# Designing a minibinder against SsgA

Our target was the sporulation protein SsgA from Amycolatopsis.

Target sequence: MSEYVLPPSGPGGGAGYSTCSHPMDFAVLCVVNGRAEVRGHFSYDSRDPYTVRAFFAQGEDDFVEWVFGRDLLADGLLRPAGHGDIRIRPSSDDHALIVIELTSPFGTAVLAAPRQALEEFLACAAEIVPFGEEHRLLDWDSELERLLAGER

Starting binder: MRRPYIYPIGPTIYRNGKPIFSRYTYYLRYYDDDGNLVDEEIARKVYNYEEDPEIIPELFDEIFFGRR

Predicted starting complex, target first:
Amino acid sequence: MSEYVLPPSGPGGGAGYSTCSHPMDFAVLCVVNGRAEVRGHFSYDSRDPYTVRAFFAQGEDDFVEWVFGRDLLADGLLRPAGHGDIRIRPSSDDHALIVIELTSPFGTAVLAAPRQALEEFLACAAEIVPFGEEHRLLDWDSELERLLAGER
Amino acid sequence: MRRPYIYPIGPTIYRNGKPIFSRYTYYLRYYDDDGNLVDEEIARKVYNYEEDPEIIPELFDEIFFGRR
């Protein structure tokens, strides 16, 4: 039984949005010693219905956040999928694992994540916003304002 | 019929709870009324550095590989 906390359902504090969060441990796959583990979690927020955020940490205050498409994650559970600096695919060696490749100017991190945890996360996210219905939650003027402001 | 949406893809590295590096691409994605992706283009690329650039590769290695 996982110790993961289920995300809240329905609006948080009357804001009219919902979130999912799912912790998981990643195994780091590298040529020298593919044994390191990284703690982290995935997060979904209905205000950004097309995206997910992955967080990777070794300590409390030092971490990496990676933003990418929810559809990319879902596709990667079924077959190799990639977009920009991210590739996701089922592990050929262990069906219970999903391989996530993260490319940066400083190197490529290749991680193995538990399939079941990713499926639970995506199921939670899909209950909030079904795939193919993300467009019903966005307003173009608000998205343009976000881009032009450079941040939230 | 197209309805562009904007979202970033890429990393942000945090030290002591503060963002010190970001490298991401904003995509404009165009969806039809049924929610199918019909086109995509890059709108903007962003690089932000807030700290000494030498610390950023060291932190990346520490986080992902546990290595110093």

Every structure and outcome here was computed, and none was confirmed by experiment.

## 1. Ile9Ala and Ile13Leu

The short version for Ile9Ala with Ile13Leu: worse predicted binding. Both swaps sat on the binder's first strand, which paired with a target strand. Alanine kept target Phe68 but no longer reached His83, while leucine kept target Val64 and lost Phe106. Thinner hydrophobic packing probably explained the drop, and we kept the starting design as our baseline.

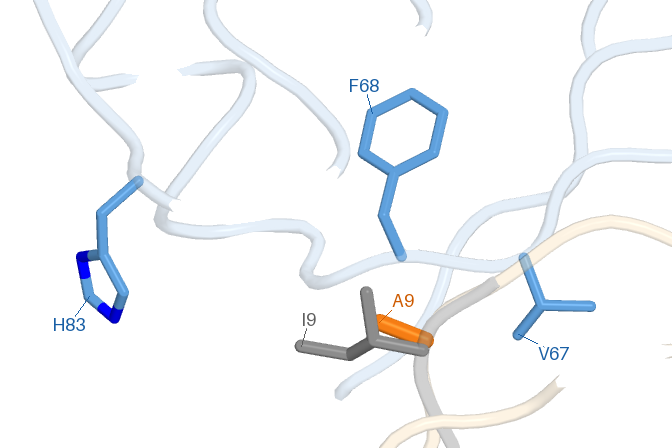
Ile9Ala near target Val67, Phe68 and His83, with the old side chain gray, the new one orange and target residues blue. Only one of the repeated predictions is pictured each time, with dashes for its possible hydrogen bonds; the description keeps to bonds found in a majority of the models.

## 2. Ile13Leu and Tyr14Lys

Scoring Ile13Leu with Tyr14Lys suggested far poorer binding in the model. Tyr14 had paired backbones with target Phe63, packed against it and hydrogen-bonded to Glu65. This candidate could not be placed reliably on the target, so we had no new contacts to examine.

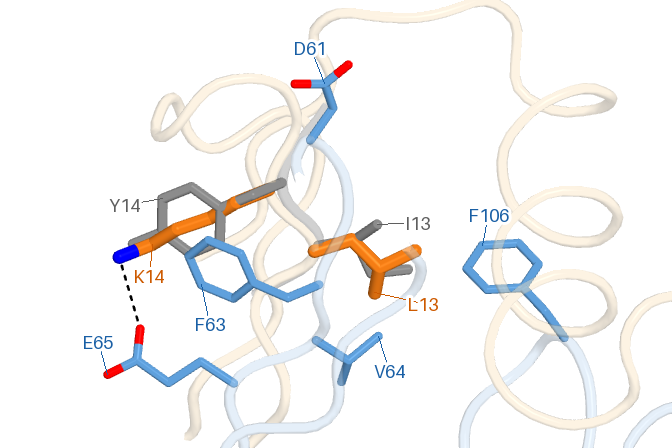
Tyr14Lys and Ile13Leu with target Asp61, Phe63, Val64, Glu65 and Phe106.

## 3. Arg3Pro and Pro11Met

In the prediction, the Arg3Pro, Pro11Met candidate seemed to bind more strongly than the baseline. Arg3 had only grazed the target, and proline made no lasting contact. Methionine lay against target Trp66, just as Pro11 had. The gain may have been indirect, since binder Arg2 now hydrogen-bonded to target His135 and binder Phe21 reached target Pro105. We carried both swaps forward.

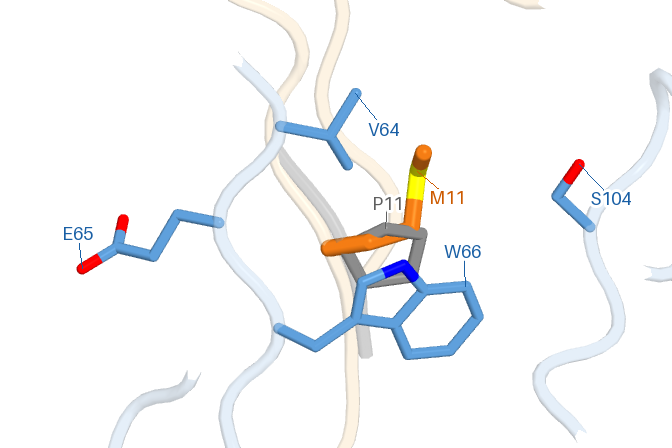
Pro11Met with target Val64, Glu65, Trp66 and Ser104.

## 4. Tyr5Trp and Tyr27Gln

For Tyr5Trp with Tyr27Gln, the short version was that predicted binding got weaker. Tryptophan kept target Tyr50 and Leu138, trading Glu143 for Pro49. On the binder's second strand, glutamine gave up the packing of Tyr27 against target His83. Losing that ring, accommodating the larger one at position 5, or both could have been costly.

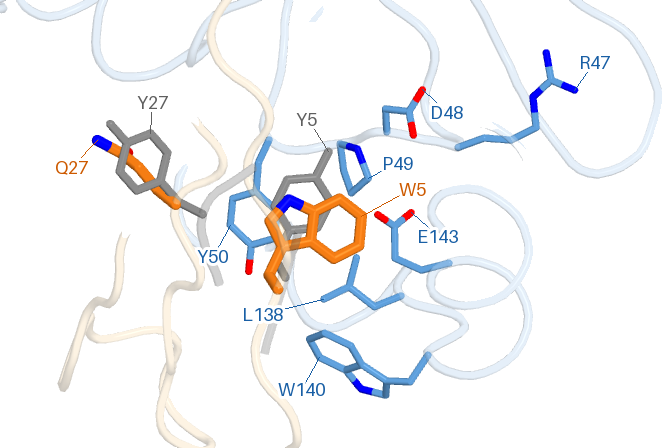
Tyr5Trp and Tyr27Gln, with target residues including Pro49, Tyr50, Leu138 and Glu143.

## 5. Tyr5Lys and Arg23Asn

Scoring Tyr5Lys with Arg23Asn suggested that modelled binding was essentially unchanged. Lysine still rested on target Tyr50 but lost Leu138 and Glu143. Asparagine gave up a salt bridge to target Asp85 and only brushed Pro105. So those lost contacts apparently mattered little here, and the baseline stood.

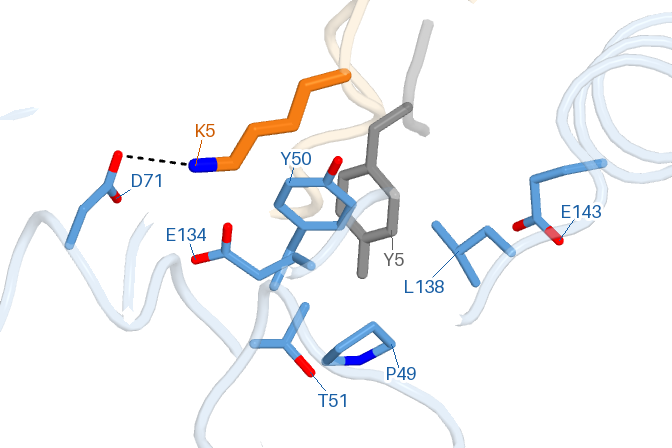
Tyr5Lys, with target residues including Tyr50, Leu138 and Glu143.

## 6. Pro57Lys and Arg67Phe

With Pro57Lys and Arg67Phe, predicted binding appeared stronger than the baseline's. In the binder's helix, lysine preserved the packing on target Phe106 and added a hydrogen bond to its backbone, something proline cannot donate. Neither residue at binder position 67 held a contact. That made lysine the more tempting explanation, though it was not tested alone. Both swaps entered the baseline.

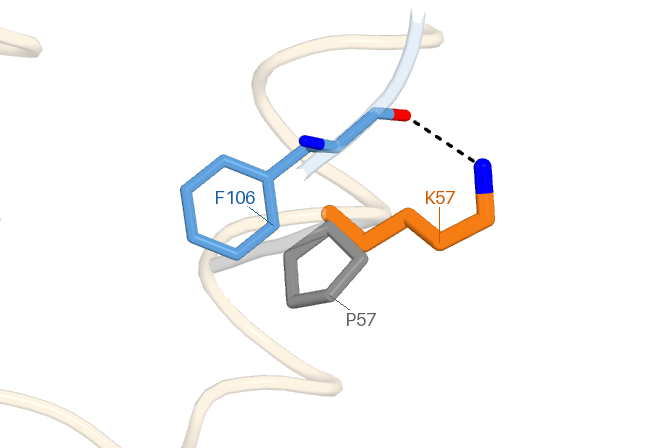
Pro57Lys beside target Phe106.

## 7. Arg2Gly and Tyr14Gln

In brief, Arg2Gly with Tyr14Gln made little difference to expected binding. Glycine removed the salt bridge that Arg2 by then made with target Asp139. Glutamine kept both the backbone pairing and the packing with target Phe63. Evidently position 14 could manage without a ring, provided the strands stayed paired. We adopted neither swap.

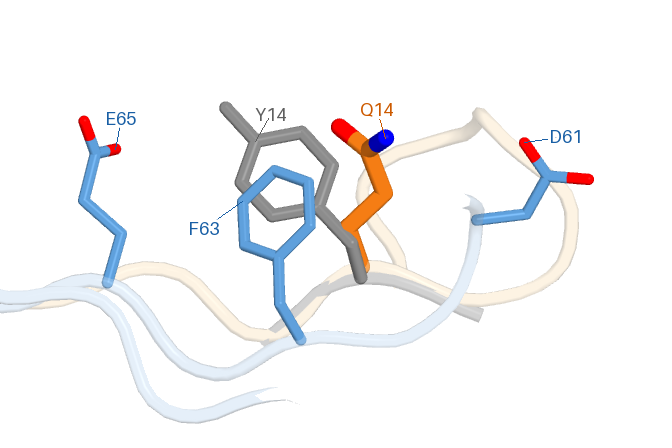
Tyr14Gln with target Asp61, Phe63 and Glu65.

## 8. Pro8Val and Met11Pro

Scoring Pro8Val with Met11Pro pointed to better predicted binding. Valine kept target Val67 and lost Thr51, while the restored proline kept target Trp66 and lost Ser104. So where was the gain? Nearby, binder Tyr5 now hydrogen-bonded to target Asp71, and binder Tyr7 exchanged its earlier hydrogen bonds for one to target His83 and packed on Leu72. Valine suits a strand better than proline and may have helped this stretch settle. This became the baseline.

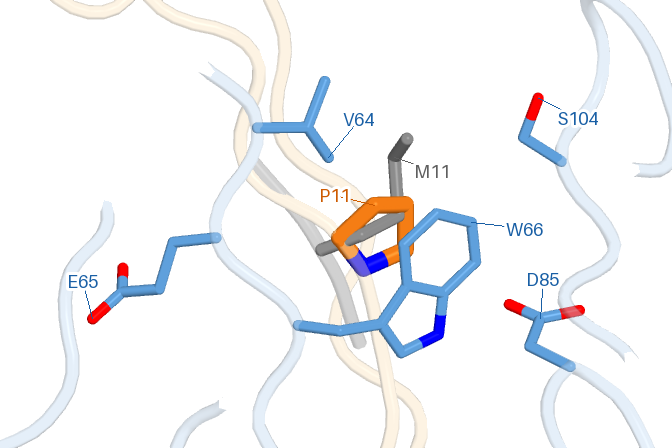
Met11Pro with target Val64, Glu65, Trp66, Asp85 and Ser104.

## 9. Tyr5Ile and Phe64Trp

The Tyr5Ile, Phe64Trp candidate seemed, as modelled, to bind far less strongly. Isoleucine stayed on target Tyr50 but could not hydrogen-bond to Asp71. On the helix, Phe64 had occupied a hydrophobic pocket formed by target Phe56, Val64, Trp66, Leu102, Ala109 and Leu111. Tryptophan lost Leu111 and the binder shifted, perhaps because the larger ring fitted poorly.

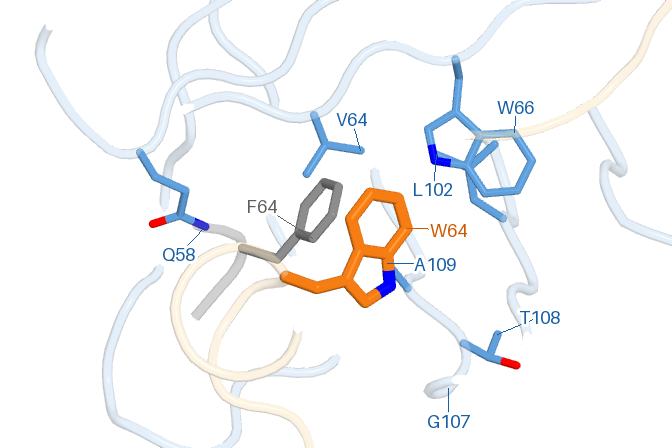
Phe64Trp, with target residues including Val64, Trp66, Leu102 and Ala109.

## 10. Tyr47Phe and Tyr49Phe

The short version for Tyr47Phe with Tyr49Phe: no real change in predicted binding. Neither position, on the binder's third strand and the following loop, touched the target consistently before or after. Removing their hydroxyls cost no interface contact, and the baseline stayed.

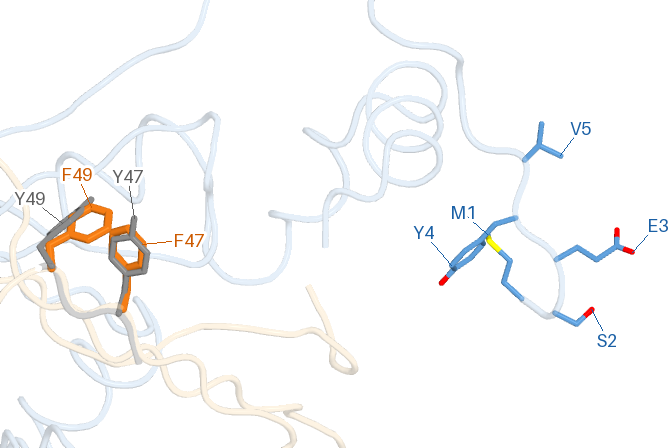
Tyr47Phe and Tyr49Phe, shown with target Met1 through Val5.

## 11. Asp39Glu and Phe60Asn

Scoring Asp39Glu with Phe60Asn suggested poorer computed binding. Asp39 had rested against target His83, which the longer glutamate merely skimmed. Phe60, on the helix, had spanned target Trp66, Phe106, Gly107 and Thr108. Small, polar asparagine retained only Phe106, and the binder moved, plausibly for want of that broad ring.

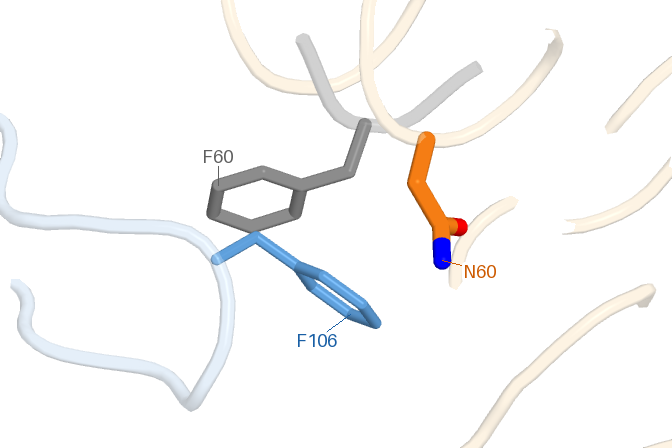
Phe60Asn beside target Phe106, with the old binder laid onto the new pose.

## 12. Val8Ile and Asp39Gly

Val8Ile with Asp39Gly appeared to lower predicted binding. Although larger, isoleucine made only glancing contact with target Val67, and glycine lost target His83. Binder Tyr5 and Tyr7 also lost their hydrogen bonds. Extra bulk at position 8 or a more flexible third strand could have unsettled this region.

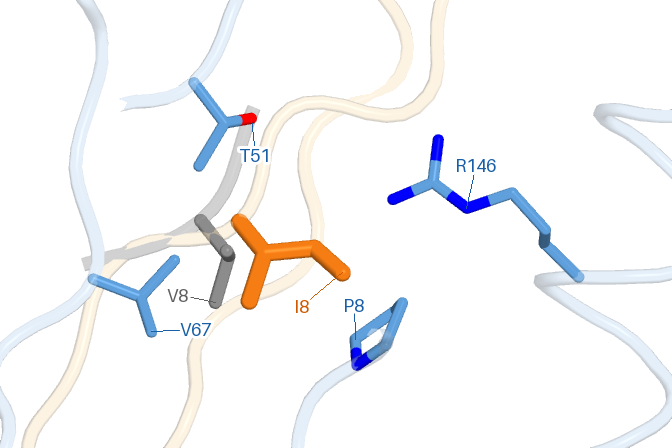
Val8Ile with target Pro8, Thr51, Val67 and Arg146.

## 13. Arg29Lys and Tyr47Gln

Put briefly, Arg29Lys with Tyr47Gln was expected to weaken binding. Lysine preserved the salt bridge to target Asp71, and glutamine just brushed target Pro105, so the swapped residues' contacts explained little. Elsewhere, binder Ile9 slipped from target Leu72 and Asp85 toward His83. Keeping the charge did not guarantee the surrounding fit.

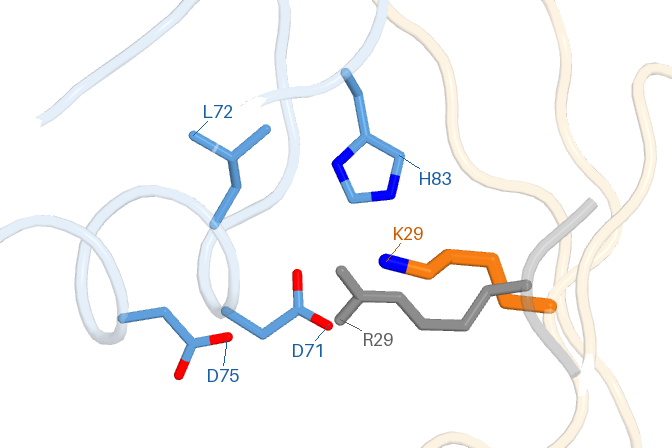
Arg29Lys with target Asp71, Leu72, Asp75 and His83.

## 14. Tyr47Asn and Phe60Leu

Scoring Tyr47Asn with Phe60Leu indicated worse modelled binding. Position 47 stayed out of contact. Leucine, like asparagine before it at position 60, held only target Phe106, and again the binder shifted. Hydrophobicity alone seemed insufficient here; the site probably wanted the flat reach of phenylalanine.

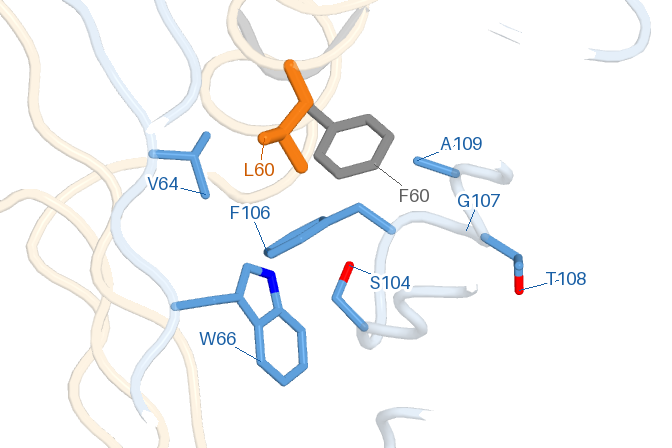
Phe60Leu, with target residues including Trp66, Phe106, Gly107 and Thr108.

## 15. Val8Pro and Lys57Arg

The Val8Pro, Lys57Arg candidate was predicted to bind less strongly than the baseline. Proline regained target Thr51, and arginine packed on target Phe106 as lysine had. But binder Tyr5 and Tyr7 lost the contacts that had arrived with valine. That supported a role for Val8, although arginine could have shared the blame.

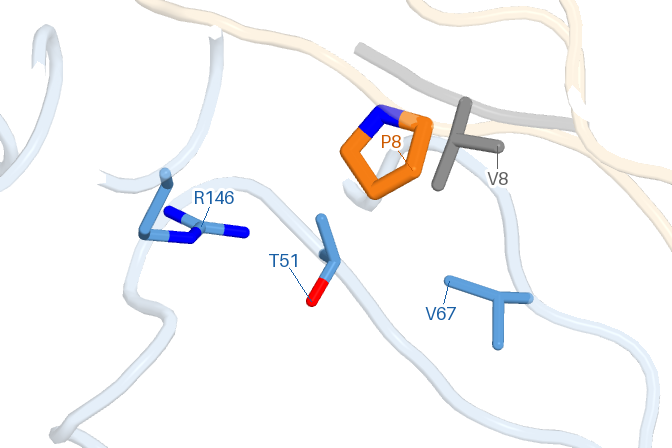
Val8Pro with target Thr51, Val67 and Arg146.

## 16. Tyr27Ala and Phe60Gln

The short version for Tyr27Ala with Phe60Gln: much worse predicted binding. Alanine could not reach target His83, and glutamine kept only target Phe106. The binder shifted, and new polar contacts from its Arg15 and Thr25 apparently could not make up for two missing rings.

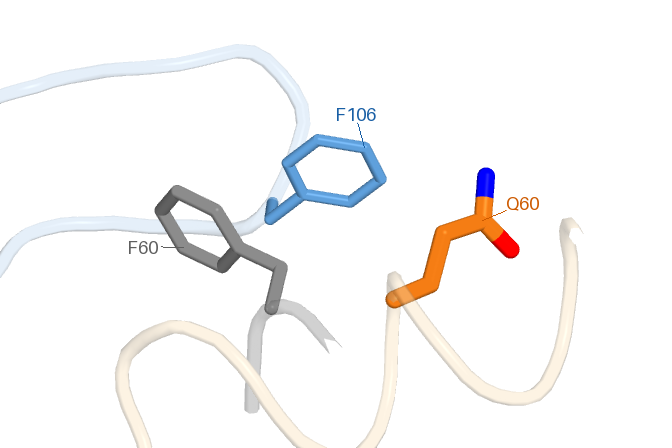
Phe60Gln beside target Phe106, with the old binder laid onto the new pose.

## 17. Arg29Tyr and Lys57Phe

Scoring Arg29Tyr with Lys57Phe suggested a large loss of expected binding. Neutral tyrosine abolished the salt bridge to target Asp71. Phenylalanine added target Pro105 to the Phe106 contact, yet the binder moved and its Ile9 left target Phe68. The missing salt bridge was a plausible cause, though the swaps were never separated.

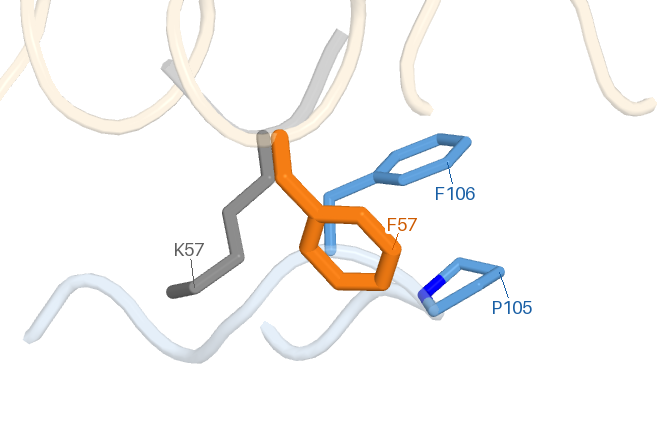
Lys57Phe with target Pro105 and Phe106.

## 18. Phe60Leu and Ile63Phe

With Phe60Leu and Ile63Phe, computed binding looked far weaker than the baseline's. Leucine again held only target Phe106. Ile63 had packed on target Phe56, Phe63 and Val64, with a backbone hydrogen bond to Gln58. The new ring reached target Trp66 and Leu102 but lost Phe63 and that bond, in a shifted pose. Since the earlier Phe60Leu candidate had suffered less, bulk at position 63 probably added to the damage.

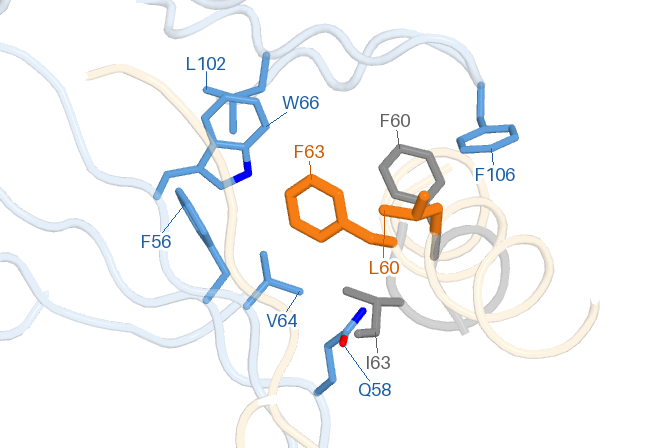
Ile63Phe and Phe60Leu with target Phe56, Gln58, Val64, Trp66, Leu102 and Phe106, the old binder laid onto the new pose.

## 19. Met1Ile and Phe64Asp

In short, Met1Ile with Phe64Asp made predicted binding far worse. No dependable bound arrangement emerged. Met1 had made no stable contact, so suspicion fell on aspartate, which offered a charge to the target's hydrophobic pocket in place of a ring.

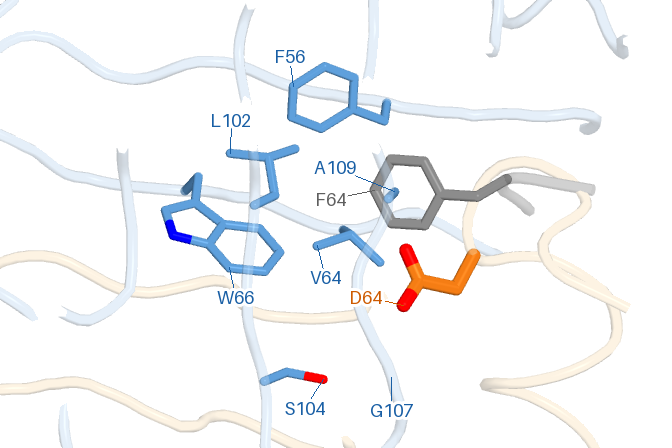
Phe64Asp laid onto the earlier design's pose, with target residues including Phe56, Val64, Trp66, Leu102 and Ala109.

## What this target wants

The best design was candidate 8, with a confidently modelled interface and far better predicted binding than the start. It carried Arg3Pro, Pro8Val, Pro57Lys and Arg67Phe, with position 11 back to proline.

Final binder: MRPPYIYVIGPTIYRNGKPIFSRYTYYLRYYDDDGNLVDEEIARKVYNYEEDPEIIKELFDEIFFGFR

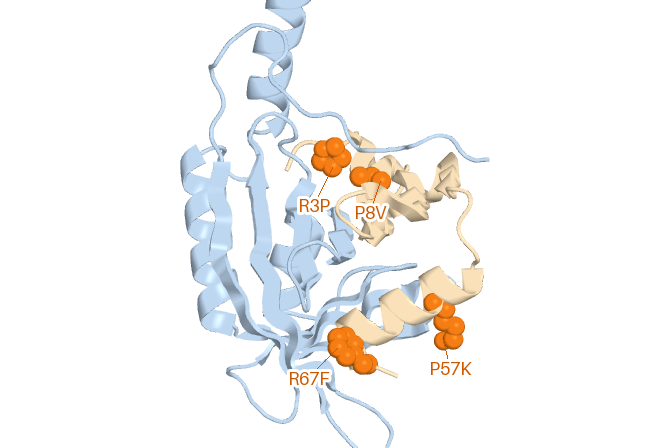
The final complex, with the target pale blue, the binder pale orange and side chains that differ from the start as orange spheres.

Remember that the swaps came in pairs, so lessons about single positions were inferences. The predictions favored a binder strand paired through Gly10, Thr12 and Tyr14 with target Val67, Glu65 and Phe63. Along it, they preferred compact valine at position 8 and branched, hydrophobic isoleucines at 9 and 13.

On the binder's helix, they favored phenylalanine at 60 across target Trp66 and Phe106, isoleucine at 63 against target Phe56, and phenylalanine at 64 in the hydrophobic pocket. Lysine suited position 57, beside target Phe106. Around target Asp71 and His83, they favored the binder's hydrogen-bonding Tyr5 and Tyr7, a ring at 27, aspartate at 39 and arginine at 29.

There appeared to be room to vary binder positions 2, 23, 47 and 49. What the predictions argued against was a smaller or polar residue at 60, extra bulk at 63 or 64, a charge in the pocket, and losing the salt bridge from position 29.